Engineer: The target is an acyl-CoA thioesterase from Halobacteriales: MEEIFENRVRFAETDMQGIVFYGNYLTYQDETVSEYLRRIGYGYATMEAADWDVHVVGVDLDYRGQATFGDVVGNAIRVTAIGDASITYEYAAHRKPETDDEEPELLAEGTLTHVAVDAATGSPTTVPEGFREAVAGFQEEAPDR

The starting antibody Fv, with heavy (HC) and light (LC) chains each numbered sequentially, is: VH: EVKLVESEGGLVQPGSSMKFSCTASGFTFGDHVMAWVRQVPGKGLEWVANIYGNGERKDYLDSLKSRFIISRDNAKNILYLQMSSLKSEDTATYYCARLSMGGAMDYWGQGTTLTVSS VL: DIVMTQSQKFMSTSVGDRVSVTCKASQNINNYVAWYQQKPGQSPKALIYSASTRYSGVPDRFTGSGSGTDFTLTINNVQSEDLAYFCQQDYTKHFTFGGGTKLEIK

A model of the two together, with the target as the first chain:
């Protein structure tokens, strides 16, 4: 799973003990999927121009470690499955080490599910073939159909 | 009213130790990250250390890490700075401060002066 | 560590003037800058955080601007003499401050 987005933990993202509040991983995941979509040529402006959009319909996150203010987080995401109207992603966040002799520490992992929708009606629509091709061309491992 | 009051300063010789305290009132002390910041006469400010709410997590200026210890007593609402192996370059006014949103320090004590001179 | 440089150590001005105090970071720090005012014999007072957001109770004659590496505190209608202004980065947990800019009121 390839790193897509990197962020530095901000003081406001931590609690009084200096640990990232767990809800902020949803923000990190959202920024990561946005960057993924941009890199494959399907940023939100492109989808809007083609009269479709994606809506989040499910998120599942498990928290495995803690990050603190000033830590650098590497966020990785990939598409694991594309149904008729659904897109399923696998996400992981790691704390990046300060030195080469340390390994990244897993902070959070989980899944995100989008539904493709018609921009005008909000009803589910078929995921465009161009999107499927863009994902397959970008990722080393193609998603399940 | 938020209030931070540092203990009395002093004149010490190089190699000495000193401990400052800061008494906090007007807010829930244990819910806030606290800091020490020092100011050398005629120069800018230098951050020394942070201590998080429960006192377990601490951050230090790297050059001071081996000689300075920040601690807190949440039952008494007191912040501490223990300084050892003092050098002439440690001469400064030391401020107790409370961190706010955005990492800035919204309330400061009046300051207390340490002079390290032979 | 990130170096914060205030190249103007002293600035002459008059009551009622508009003054701009500058601060330059040694790397991109987005908008993670705070500004402080310090009167002689007093502790610093926080004015601005996140480059441009005023703390509650801070007069609107203080305006923060900038992003990336170049930041400015603009002071309209200058009212006091012998005040100093400091910038601070909170981009990293090892906070650093600028050297300060002192206003001299003529």
């Amino acid at each position: 799973m390839e790193e897509i987005f990197e962020n530095r933990v901000r003081f406001a993202e931590t609690d009084m003990q200096g640990i990232v509040f767990y809800g902020n991983y949803l923000t990190y995941q959202d920024e990561t999927v946005s960057e993924y979509l941009r890199r494959i040529g399907y940023g939100y402006a492109t989808m809007e121009a083609a009269d479709w959009d994606v809506h989040v319909v499910g998120v599942d996150l498990d928290y495995r470690g803690q990050a603190t203010f000033g830590d650098v987080v590497g966020n990785a995401i990939r598409v694991t499955a594309i149904g008729d109207a659904s897109i399923t992603y696998e996400y992981a966040a790691h704390r990046k080490p300060e030195t080469d002799d340390e390994e990244p520490e897993l902070l959070a992992e989980g899944t995100l599910t989008h539904v493709a929708v018609d921009a005008a009606t909000g009803s589910p629509t078929t995921v465009p073939e161009g999107f499927r091709e863009a994902v397959a061309g970008f990722q080393e491992e193609a998603p399940d159909r | 009213e938020v209030k931070l009051v540092e203990s009395e300063g002093g004149l010490v010789q190089p190699g000495s130790s000193m401990k400052f305290s800061c008494t906090a009132s007007g807010f829930t002390f244990g819910d806030h990250v606290m800091a020490w910041v020092r100011q050398v006469p005629g120069k800018g400010l230098e951050w020394v250390a942070n201590i998080y709410g429960n006192g377990e997590r601490k951050d230090y200026l790297d050059s001071l890490k081996s000689r300075f210890i920040i601690s807190r007593d949440n039952a008494k609402n007191i912040l501490y700075l223990q300084m050892s192996s003092l050098k002439s370059e440690d001469t400064a006014t030391y401020y107790c401060a409370r961190l706010s949103m955005g990492g800035a320090m919204d309330y400061w004590g009046q300051g207390t002066t340490l002079t390290v001179s032979s | 560590d990130i170096v914060m440089t205030q190249s103007q150590k002293f600035m002459s001005t008059s009551v009622g003037d508009r003054v701009s105090v500058t601060c330059k970071a040694s790397q991109n720090i987005n908008n993670y800058v705070a500004w402080y005012q310090q009167k002689p014999g007093q502790s610093p007072k926080a004015l601005i955080y996140s480059a441009s957001t005023r703390y509650s109770g801070v007069p609107d004659r203080f305006t923060g601007s900038g992003s990336g590496t170049d930041f400015t505190l603009t002071i309209n209608n200058v009212q006091s003499e012998d005040l100093a202004y400091f910038c601070q980065q909170d981009y990293t947990k090892h906070f650093t401050f600028g050297g300060g800019t002192k206003l001299e009121i003529k």

Analyst: All structures and binding outcomes here are predictions from modelled complexes, not measurements.

Engineer: Characterise the first round, LC Tyr32His with LC Phe95Lys.

Analyst: Predicted binding is impaired. LC Tyr32 originally rests against target Arg10, and LC Phe95 against target Phe69. The variant cannot be placed reliably, so its contacts are unknown, but lysine plausibly makes a poor partner for an aromatic ring.

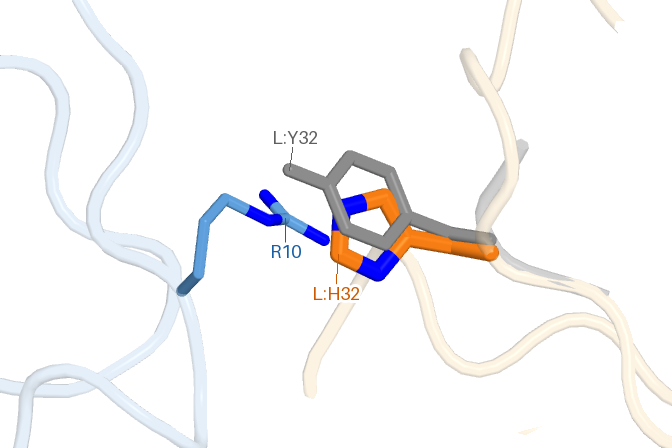
LC Tyr32His near target Arg10, with the old side chain gray, the new one orange and the target blue. Dashes in these pictures mark polar contacts in a single prediction; the description keeps to bonds found in a majority of the models.

Engineer: Would it bind better or worse after HC Asp31Thr, Tyr52Gln and Arg57Ser?

Analyst: Worse, by prediction. In the reference, HC Asp31 contacts target Met16, HC Tyr52 covers target Gln17 and Gly18, and HC Arg57 hydrogen-bonds to the Gln17 backbone. The variant's position is uncertain; smaller replacements may leave this loop unsupported.

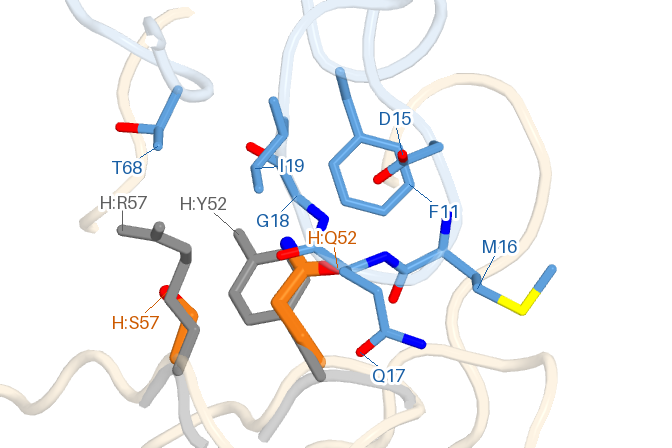
HC Tyr52Gln and Arg57Ser beside target Met16, Gln17, Gly18 and Thr68.

Engineer: Weaker or stronger with HC Arg57Val and LC Lys93Leu?

Analyst: Weaker is the prediction, with no dependable pose. Valine cannot supply HC Arg57's side-chain hydrogen bond and may not reach target Thr68. LC Lys93's contact with target Phe69 is also at stake.

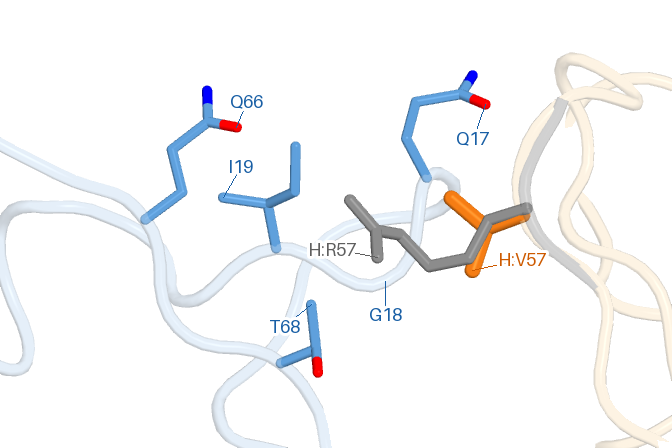
HC Arg57Val near target Gln17 and Thr68.

Engineer: What about HC Gly102Leu with LC Asp90Glu and Tyr91Lys?

Analyst: Modelled binding suffers, and the placement is unclear. HC Gly102 only grazes target Phe11. Both LC residues originally hydrogen-bond through their backbones to target Arg10, and LC Tyr91 leans on target Arg8. A lysine near those arginines could be repelled.

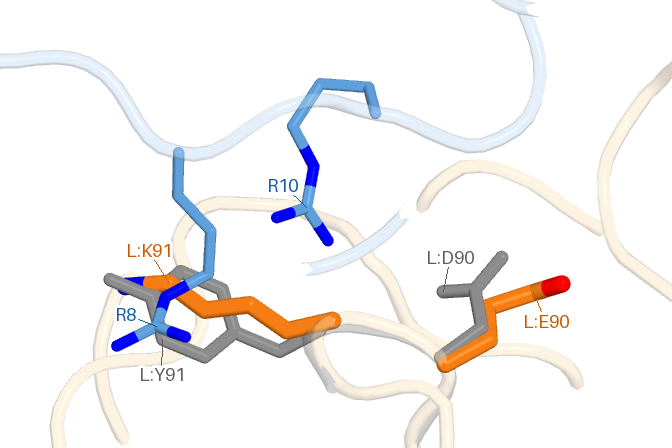
LC Tyr91Lys and Asp90Glu beside target Arg8 and Arg10.

Engineer: Better or worse after HC Gly53Glu with LC Tyr91Lys?

Analyst: Worse, apparently, and the prediction settles on no arrangement. HC Gly53 makes a backbone-to-backbone hydrogen bond with target Met16, where a side chain may not fit. The lysine raises the same charge concern, so either could be responsible.

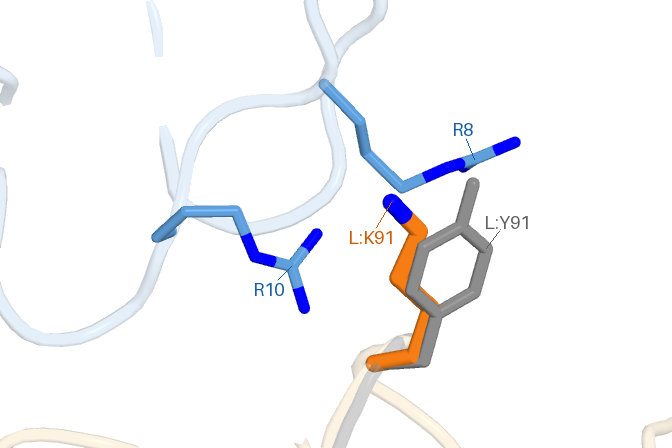
LC Tyr91Lys near target Arg8 and Arg10.

Engineer: Weaker or stronger with HC Asp31Asn and LC Tyr91Phe?

Analyst: Weaker, as computed, without a trustworthy pose. The first removes a charge beside target Met16, the second a hydroxyl near target Arg8. The old contacts don't explain why such mild changes hurt.

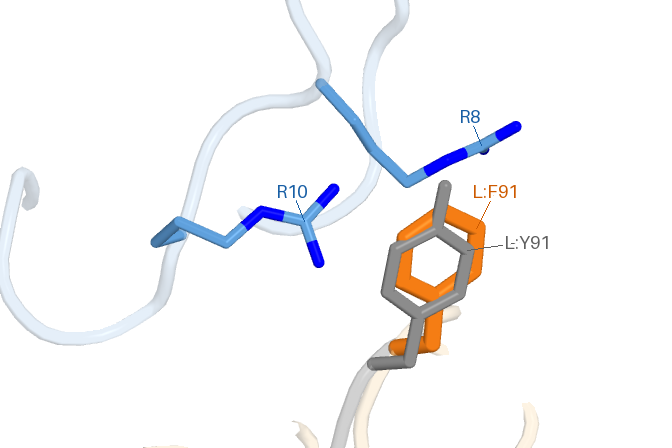
LC Tyr91Phe beside target Arg8 and Arg10.

Engineer: Characterise LC Asn31Asp with LC Tyr32Glu.

Analyst: Predicted binding improves, making this the reference. LC position 31, previously without steady contact, forms a salt bridge with target Arg10. LC Glu32 keeps the tyrosine's contact with Arg10 and pairs with both Arg8 and Arg10. Complementary charge seems to outweigh the loss of LC Tyr91's backbone hydrogen bond.

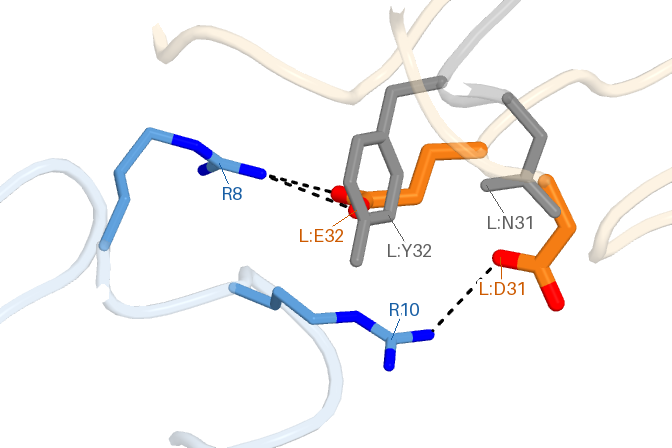
LC Tyr32Glu and Asn31Asp with target Arg8 and Arg10.

Engineer: Better or worse after HC Gly30Ile and Gly102Ala?

Analyst: Neither; it is expected to bind similarly, so the reference stays. HC position 30 still only brushes target Met16, and HC Ala102 skims target Phe11 and now Ala12. Neither adds substantial contact.

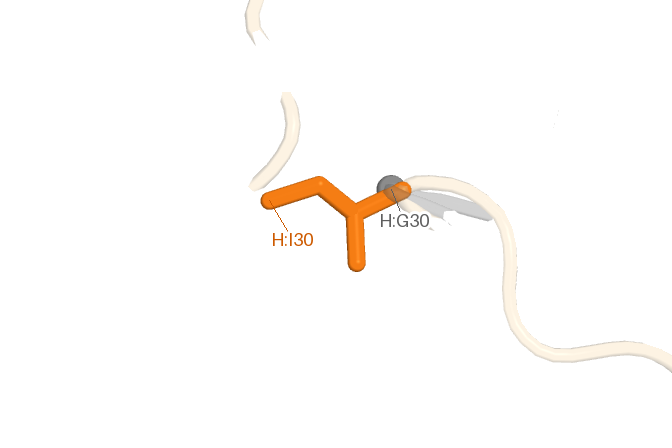
Close-up of HC Gly30Ile.

Engineer: Weaker or stronger with HC Met101His, HC Gly102Tyr and LC Asn30Asp?

Analyst: Stronger in the prediction, and all three carry forward. Each replaces a marginal contact. HC His101 hydrogen-bonds to the backbone of target Ala12, and both new rings settle against that small helical residue. LC Asp30 trades a glancing touch on target Arg8 for a salt bridge with Arg10. Their shares of the gain cannot be separated.

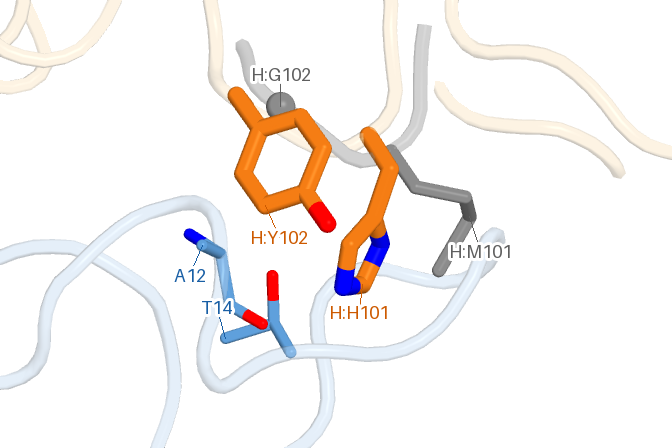
HC Met101His and Gly102Tyr near target Ala12 and Thr14.

Engineer: How do LC Tyr55Gln and Asp90Ile fare?

Analyst: Computed binding improves, and this becomes the reference. LC position 55 has no lasting target contact either way. LC Asp90 by now only grazes target Phe69, and isoleucine lightly touches Phe11 too. An uncharged residue may suit those rings, but these contacts hardly explain the gain.

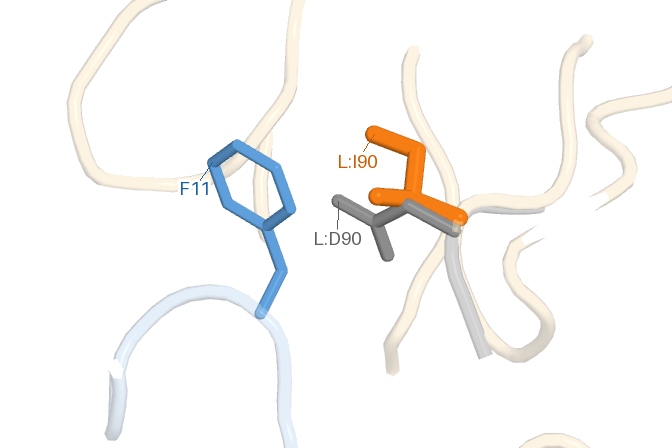
LC Asp90Ile near target Phe11.

Engineer: Better or worse after HC Gly30Ser and Asp31Glu?

Analyst: Neither, it should be similar in the model, and the reference stands. HC Ser30 remains at the fringe of target Met16, while HC Glu31 preserves the aspartate's charge and its contact with that methionine.

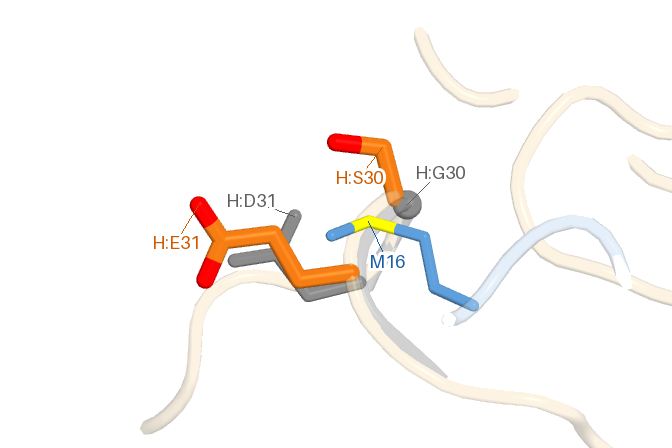
HC Asp31Glu and Gly30Ser beside target Met16.

Engineer: Weaker or stronger with HC Tyr52Asp and Arg57Thr?

Analyst: Far weaker, by prediction, with no credible placement. HC Tyr52 spans target Met16, Gln17 and Gly18 in the reference, and HC Arg57 reaches the Gln17 backbone and Thr68. Short replacements probably provide neither the broad surface nor the reach.

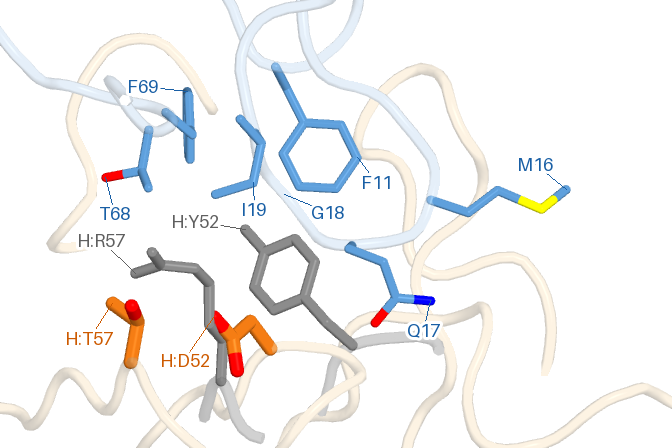
HC Tyr52Asp and Arg57Thr near target Met16, Gln17, Gly18 and Thr68.

Engineer: Characterise HC Gly103Tyr with LC Phe95Ile.

Analyst: Predicted binding is impaired. HC Tyr103 lies against target Phe11 and Phe69, where glycine only skimmed Phe11, but LC Ile95 loses hold of Phe69. HC Leu99 also leaves Phe11, and HC Tyr52 leaves target Met16. The added ring may displace more than it contributes.

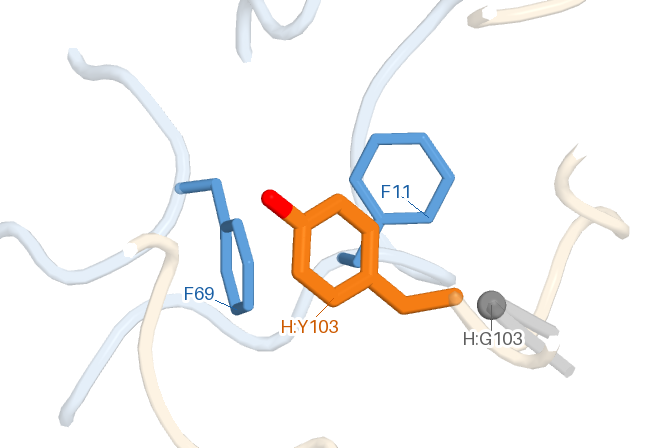
HC Gly103Tyr with target Phe11 and Phe69.

Engineer: Better or worse after LC Ile90Asn and Lys93Arg?

Analyst: Neither, as predicted, so the reference is kept. LC Asn90 remains marginal. LC Arg93 retains the contact with target Phe69, hydrogen-bonds to its backbone and to Thr68, touches Gly70 and forms a salt bridge with Asp71. LC Phe95 also gains target Phe11. Why this brings no benefit is unclear, though polar bonds must repay the cost of shedding water.

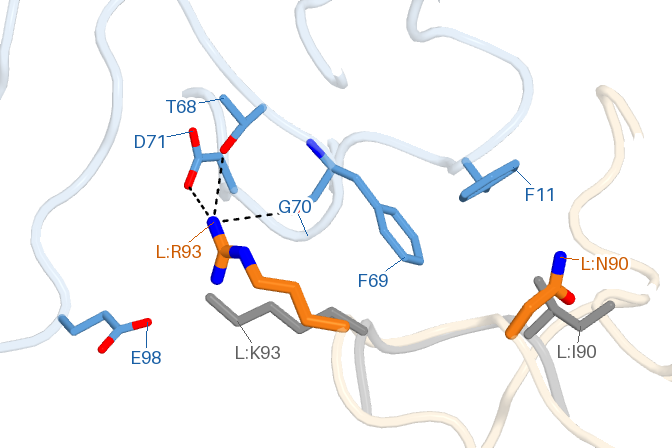
LC Lys93Arg and Ile90Asn near target Phe11, Thr68, Phe69 and Asp71.

Engineer: Weaker or stronger with HC Tyr52Leu and Gly53Ala?

Analyst: Much weaker in the model, and the binder shifts. HC Leu52 meets target Gly18 and Thr68, giving up Met16 and Gln17. HC Ala53 touches Gln17 but loses the backbone bond to Met16. HC Asn54's hydrogen bonds to Gln17 disappear, as does HC Val33's contact with target Phe11. HC Asp31 now bonds to Gln17 and HC Arg57 pairs with target Asp71, but that arginine also approaches target Arg95, a like charge. The original close fit to the loop seems hard to replace.

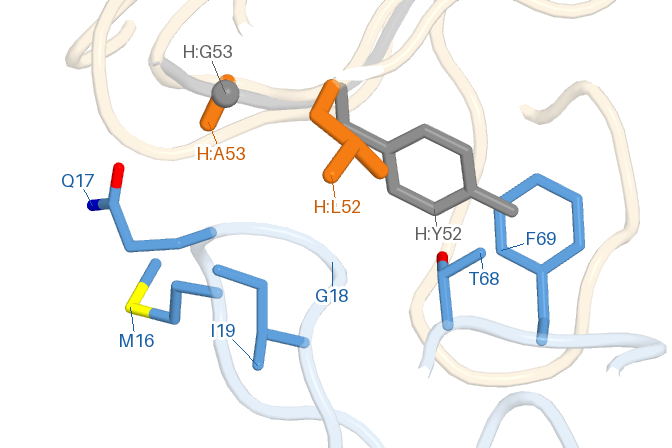
HC Tyr52Leu and Gly53Ala near target Met16, Gln17, Gly18 and Thr68, with the old binder laid onto the new pose.

Engineer: Which design is best overall?

Analyst: The one combining LC Asn30Asp, Asn31Asp, Tyr32Glu, Tyr55Gln and Asp90Ile with HC Met101His and Gly102Tyr. Its predicted binding is far better than the start's, with moderate confidence in the interface: VH: EVKLVESEGGLVQPGSSMKFSCTASGFTFGDHVMAWVRQVPGKGLEWVANIYGNGERKDYLDSLKSRFIISRDNAKNILYLQMSSLKSEDTATYYCARLSHYGAMDYWGQGTTLTVSS VL: DIVMTQSQKFMSTSVGDRVSVTCKASQNIDDEVAWYQQKPGQSPKALIYSASTRQSGVPDRFTGSGSGTDFTLTINNVQSEDLAYFCQQIYTKHFTFGGGTKLEIK

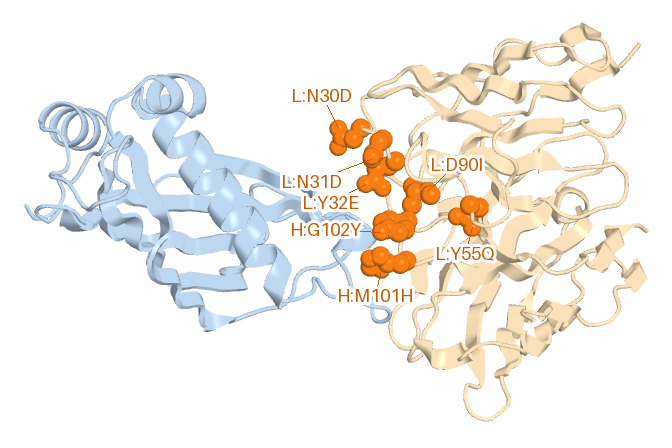
The final complex, with the target pale blue, the binder pale orange and side chains that differ from the start as orange spheres.

Engineer: What does this target want from a binder?

Analyst: The predictions favor acidic residues facing target Arg10, where LC Asp30 and Glu32 make the final salt bridges, and LC Tyr91 against target Arg8. At target Ala12 they favor a hydrogen-bonding ring at HC 101 and an aromatic at HC 102. Target Phe11 takes hydrophobic HC Val33 and Leu99, while Phe69 takes aromatic LC Phe95 and a long side chain at LC 93.

For the target's Met16 to Gly18 loop, they favor keeping HC Tyr52's ring, Gly53's compactness, the hydrogen bonding of Asn54 and Arg57, and an acid at HC 31. They disfavor shortening HC 52 or 57, enlarging HC 53 or 103, replacing LC Phe95 and putting lysine at LC 91, although each of those was tried only alongside other mutations.